# A nanobody against a RidA family protein

The target is a RidA family protein from Actinomycetes: MRGVSTVVCREQRRRYQAPGERPVERDVIFTPDAPWSPGGSSQAIAHNGLLYVSGQLPIDPATGQMLPRPLNPLFGGGDQAVSAQTRQCLNNVNAICQAAGADLSNAIKLTIYTPMLIEFAGVIDRVYRESFAYDPPARSMIGVNVLQGNALVQIDAIVALN

The starting nanobody: QVQLVESGGGLVQAGGSLRLSCAASGRTESIFAVGWFRQAPGKERDIVAAINLNLGTKYYADSVKGRFTISRDNAKNTVYLQMNSLKPEDTAVYYCNARYMLEGDDEIYESWGQGTQVTVSS

This is the structural model for those sequences.
């Protein structure tokens, strides 16, 4: 069985800083426990004690497949699909945080995107509240025209390291 | 309807360890988060640690990071707080809190335990 590895690329730190300047240092974060697209965006970048997590689609990282949705979610199955997709997005963000030595409890800011804000904000919010009970991050929830792959939810995050 | 019972408190010398338990009963499947709080005399009740049961994420207050560990045993519906390297400043009544949601209701409900005293002597 081929092993699945988490690789954190560490660039060697520069030892000297000019007064008033800091060297630019960024670490690329990767884990097979979250969706991965070769040649596209990084899953996250760590810089200056913050983790910038790419927008996560509700893709199951084990299969590489988008979680299903009904063709018209207003005619049945929409609540379950949106709820499942929201949980998958959060799991994907959390897996990326864990690869960087944190988890979603360290989130500073979440942005939640949906093409059906009016219809499904309540469903998304319920999953969110179940995920951030005592220490919620700053949050935006935003309606958009369309998400990649016709997803119903996408989530990005900024997360504190240490 | 969720009931919580804390246990494991007591008197311990500085540098010692204790493990607190929070046993849940009732509608335990509805619980999505459990937190430990503490209240010293004359002070407000402050969060110490929490676990999200859906994501598995864990929060620790800065004053306890590296010394306290929160964990759960789903088979026993119990959440633990392992407290190591205890200091006199950790002296307080420790309370367990559970947050839950009921089917068909958007309200977040919470339950508190009775509290368990932890006293750390010099």

The site spans the target's helical stretches around Leu90 and Glu130 and its loops around Asp103 and Tyr134. Numbering is sequential along each chain, not by an antibody scheme. All structures and binding effects here are computed, not measured. Each trial mutates the reference, the best nanobody so far, which stays unless a replacement is noted.

## Around the target's Tyr134

How do isoleucine in place of Ala33, tryptophan in place of Thr57 and glutamate in place of Ile108 rate together?

Prediction: They hurt badly. The original residues touch the target's Tyr134, Asp103/Leu104 and Arg129, respectively. The mutant cannot be placed reliably, so the cause is unclear.

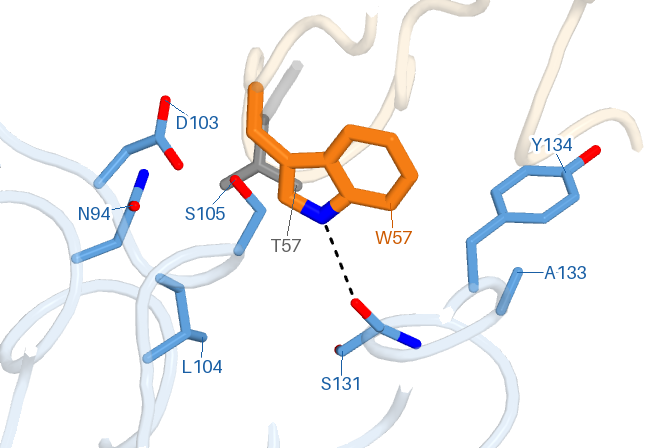
Tryptophan in place of Thr57 near the target's Asp103 and Leu104, with the old side chain gray, the new orange and target residues blue. The close-ups each come from a single predicted structure, whose polar contacts are dashed; the text follows the consensus of the predictions, so the two can differ.

What does tyrosine in place of Arg99 do to affinity?

Prediction: It lowers it sharply. Arg99 hydrogen-bonds to the target's Ala133 backbone and lies against Tyr134. Tyrosine yields no dependable pose; a rigid ring may be unable to copy that flexible reach.

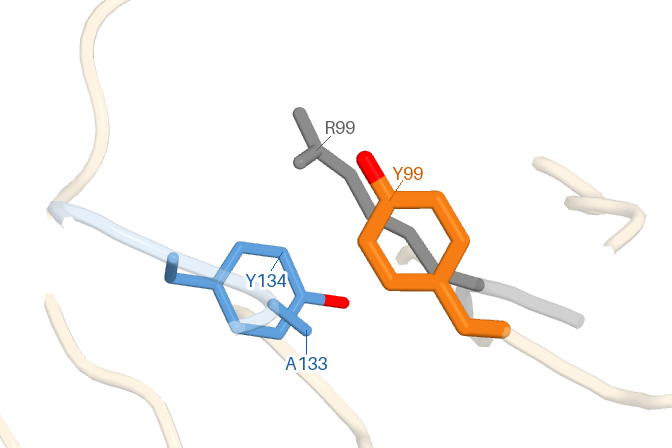
Tyrosine in place of Arg99, with the target's Ala133 and Tyr134.

Is the effect of arginine in place of Lys58 plus lysine in place of Arg99 positive, negative or null?

Prediction: Positive, and this becomes the reference. Arg58 keeps the backbone bonds to the target's Asp103 and Ser105. Lys99 preserves arginine's contacts and adds packing against Ala133, while the binder's Leu102 loses its bond to the target's Arg126. Neither mutation can be credited alone.

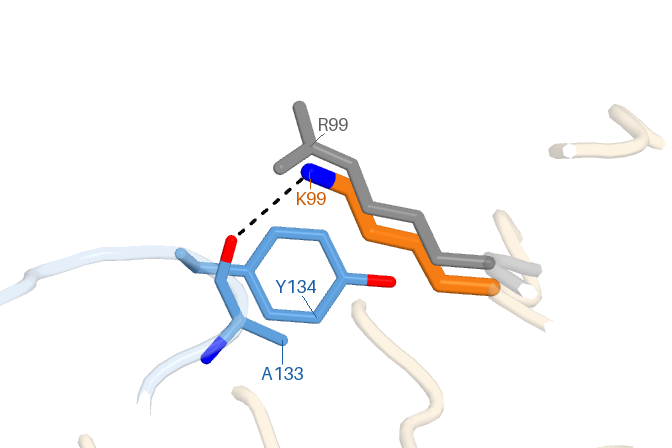
Lysine in place of Arg99, with the target's Ala133 and Tyr134.

Do histidine in place of Tyr59 and valine in place of Ile108 hurt binding?

Prediction: No, they are essentially neutral. Either ring at 59 only grazes the target's Ser105 and Asp135. Valine loosens contact with the target's Arg129, while the binder's Leu102 regains its bond.

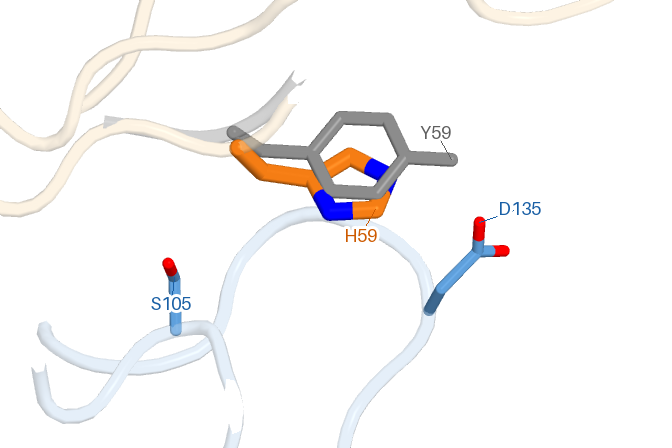
Histidine in place of Tyr59, with the target's Ser105 and Asp135.

How do leucine in place of Gly35 and glycine in place of Lys99 rate?

Prediction: They hurt severely, leaving no credible pose. Gly35's backbone bonds to the target's Tyr134, and Lys99 lies against the same residue. Leucine may crowd the ring, while glycine removes a supporting side chain.

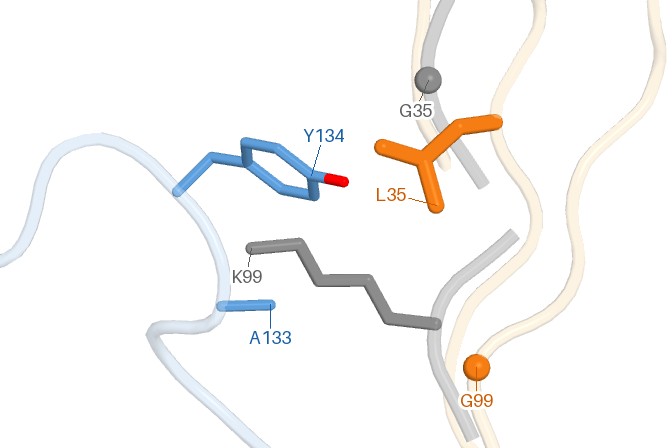
Glycine in place of Lys99 and leucine in place of Gly35, with the target's Ala133 and Tyr134.

## CDR2 and the helices

What does tryptophan in place of Asn54 do to affinity?

Prediction: It raises it, giving a new reference. Asparagine merely brushes the target's Glu130. Tryptophan covers Arg87, Leu90, Glu130 and Ser131, hydrogen-bonding to Ser131 and the Glu130 backbone. The binder's Leu55 shifts from the target's Ser131 toward Asn94 and Leu104. A broad ring with a hydrogen-bond donor seems to suit this partly polar surface.

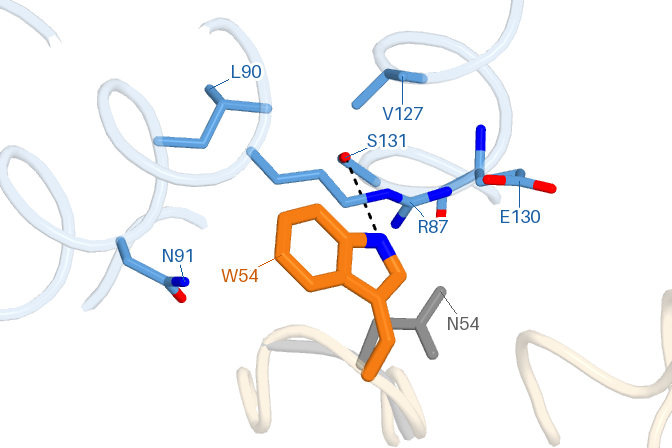
Tryptophan in place of Asn54, with the target's Arg87, Leu90, Glu130 and Ser131.

What is the effect of leucine in place of Trp54, serine in place of Thr57 and phenylalanine in place of Met101?

Prediction: Strongly negative. Leucine retains only packing on the target's Glu130, and serine loosens contact with Asp103 and Leu104. Phenylalanine adds the target's Arg129 to methionine's contacts, apparently too little to compensate.

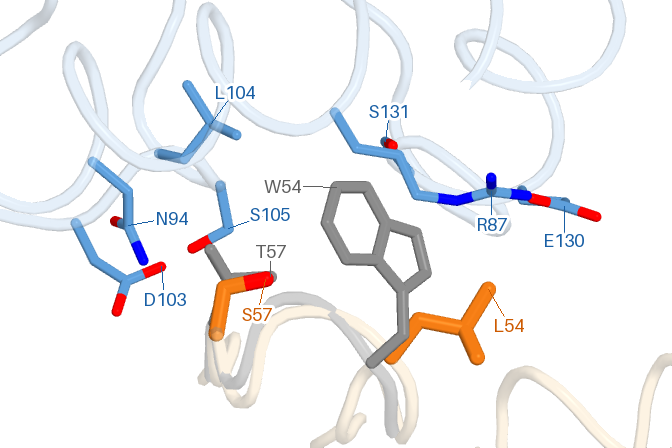
Leucine in place of Trp54 and serine in place of Thr57, with the target's Asp103, Leu104 and Glu130.

Do histidine in place of Trp54, threonine in place of Arg58 and serine in place of Met101 hurt binding?

Prediction: Yes, binding suffers. Histidine only skims the target's Arg87 and Glu130, and threonine keeps the backbone bonds. Serine trades packing on the target's Arg126 and Glu130 for a hydrogen bond to Glu130. Reduced coverage may explain the decline.

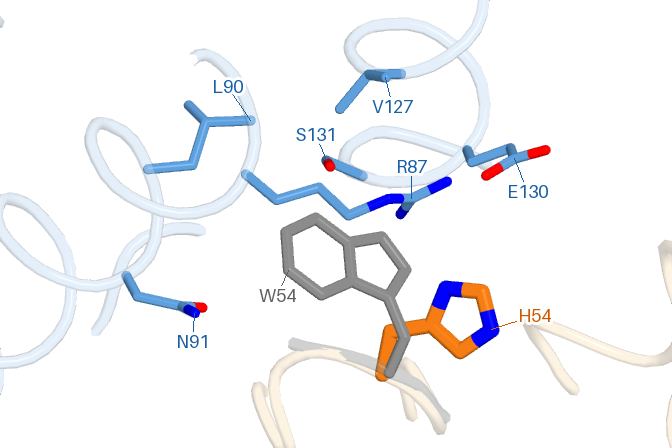
Histidine in place of Trp54, with the target's Arg87 and Glu130.

How does valine in place of Asn52 rate?

Prediction: Neutral. Hydrogen bonds to the target's Glu130 and Ser131 backbone give way to packing against Ser131. The binder's Trp54 reaches the target's Asn91 but loses its Glu130 bond. Asparagine's bonds appear dispensable.

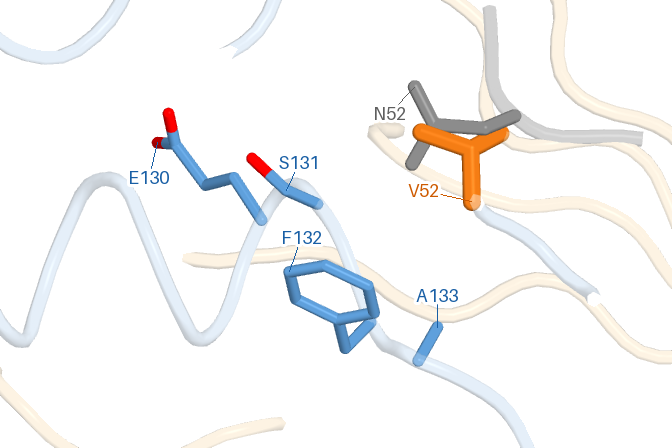
Valine in place of Asn52, with the target's Glu130 and Ser131.

What does tyrosine in place of Arg58 do to affinity?

Prediction: It lowers it greatly. The backbone bonds to the target's Asp103 and Ser105 survive, though the binder's Trp54 and Leu102 each lose a hydrogen bond. Positive charge near Asp103 may matter, but the contacts do not clearly explain so large a drop.

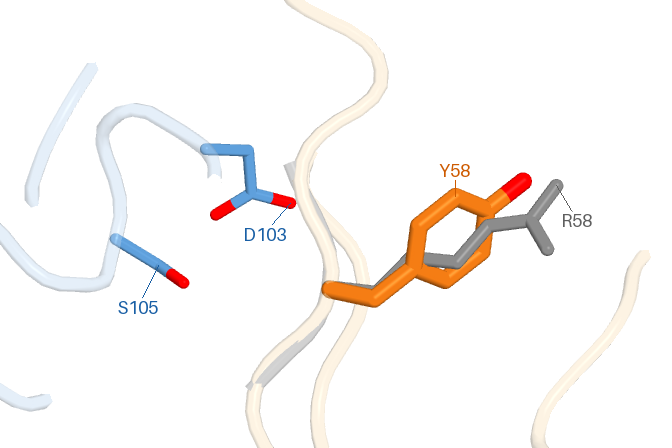
Tyrosine in place of Arg58, with the target's Asp103 and Ser105.

## Across the CDR loops

What is the effect of valine in place of Asn52, lysine in place of Gly56 and tryptophan in place of Met101?

Prediction: Positive, and this becomes the reference. Trp101 keeps methionine's packing on the target's Arg126 and Glu130, adding Arg129 and a hydrogen bond to Glu130. Aromatic rings generally pair well with arginine. Val52 again rests on the target's Ser131, and Lys56, like glycine, hardly reaches Asp103. Valine alone is neutral, which points to the other mutations or the combination.

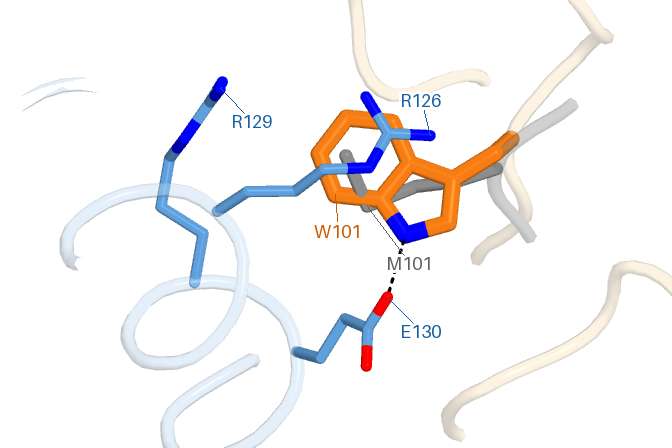
Tryptophan in place of Met101, with the target's Arg126, Arg129 and Glu130.

Do tyrosine in place of Trp54, phenylalanine in place of Thr57 and tryptophan in place of Asp105 hurt binding?

Prediction: Yes, severely. Tyrosine keeps only the target's Arg87. Phenylalanine adds the target's Asn94 and tryptophan settles against Arg126, but the binder's Arg58 loses its backbone bonds. The extra packing apparently cannot offset these losses.

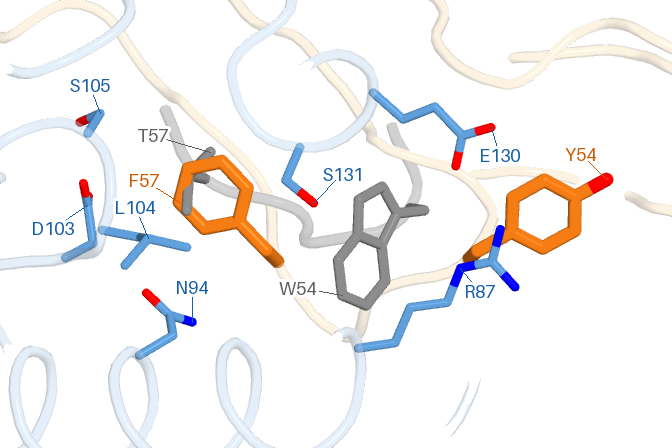
Tyrosine in place of Trp54 and phenylalanine in place of Thr57, with the target's Arg87, Asn94, Asp103 and Leu104.

How do threonine in place of Trp54, histidine in place of Leu55 and arginine in place of Asp106 rate?

Prediction: They hurt badly. Threonine gives up nearly all of tryptophan's contacts. Histidine bonds to the target's Ser131 backbone but leaves Leu90, Asn91 and Asn94. Arginine forfeits aspartate's salt bridge to the target's Arg126 and backbone bond to Arg129, and like charges may repel.

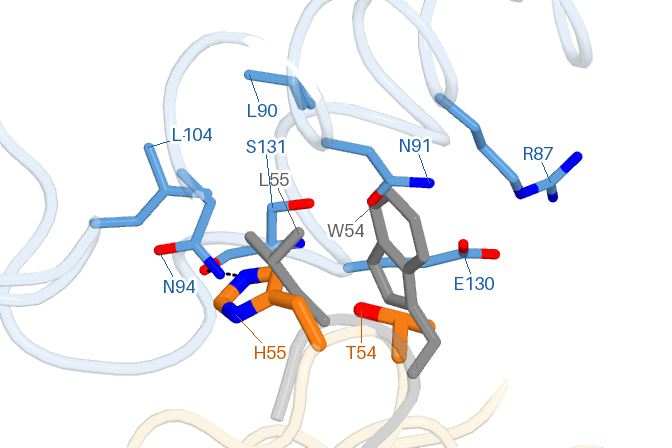
Histidine in place of Leu55 and threonine in place of Trp54, with the target's Leu90, Leu104, Glu130 and Ser131.

What do valine in place of Gly35 and glutamine in place of Tyr59 do to affinity?

Prediction: They lower it. Glutamine gains packing on the target's Ser105 and Tyr134. However, Tyr134 loses its contacts with binder position 35 and framework Phe37, suggesting that valine displaces it.

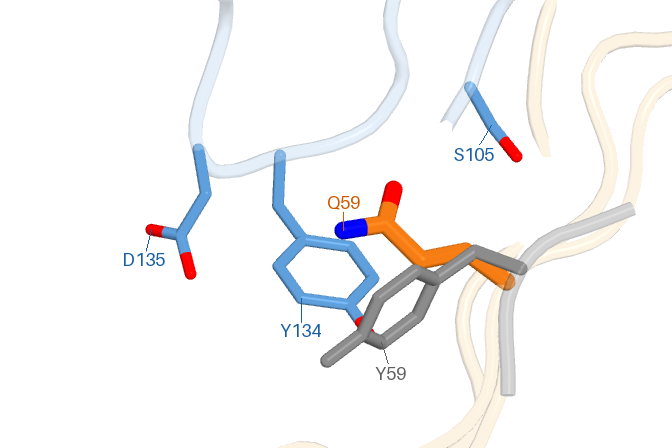
Glutamine in place of Tyr59, with the target's Ser105 and Tyr134.

Is the effect of valine in place of Ile108 positive, negative or null?

Prediction: Essentially null. Both side chains rest against the target's Arg129, so isoleucine's extra carbon seems unnecessary.

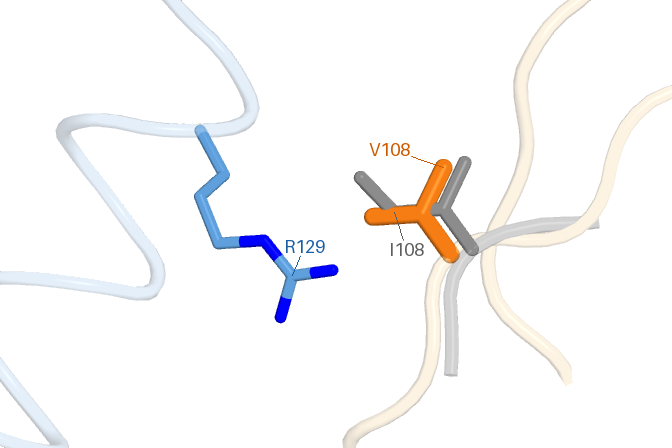
Valine in place of Ile108, with the target's Arg129.

## What the target wants

The best design carries Val52, Trp54, Lys56, Arg58, Lys99 and Trp101, and is predicted to bind far better than the start: QVQLVESGGGLVQAGGSLRLSCAASGRTESIFAVGWFRQAPGKERDIVAAIVLWLKTRYYADSVKGRFTISRDNAKNTVYLQMNSLKPEDTAVYYCNAKYWLEGDDEIYESWGQGTQVTVSS

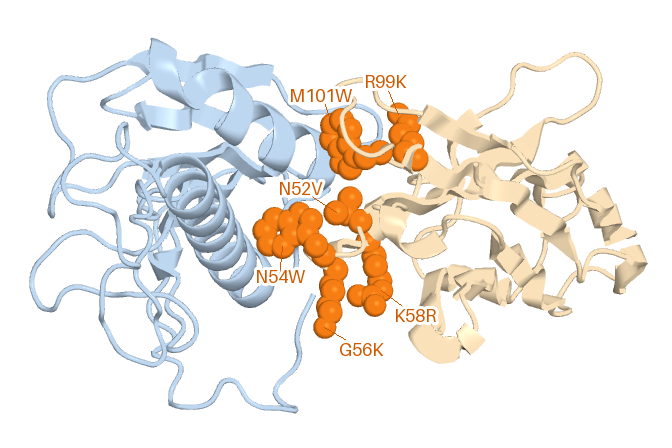
The final complex, with the target pale blue, the binder pale orange and side chains differing from the start as orange spheres.

The predictions favor cradling the target's Tyr134 with the binder's Gly35, Phe37, Ile47, Ala50 and Asn97, beside a long, basic residue at 99. In CDR2, they favor tryptophan at 54 across the helices, leucine at 55, threonine at 57 and a basic residue at 58. In CDR3, the favored design sets Trp101 and acidic Asp106 against the target's Arg126 and Arg129. Binder positions 52 and 108 tolerate valine.

The predictions argue against tyrosine at 58 or 99. Less certainly, since these mutations come only in combinations, they disfavor bulk at 35 or 57, anything smaller than tryptophan at 54, and positive charge at 106.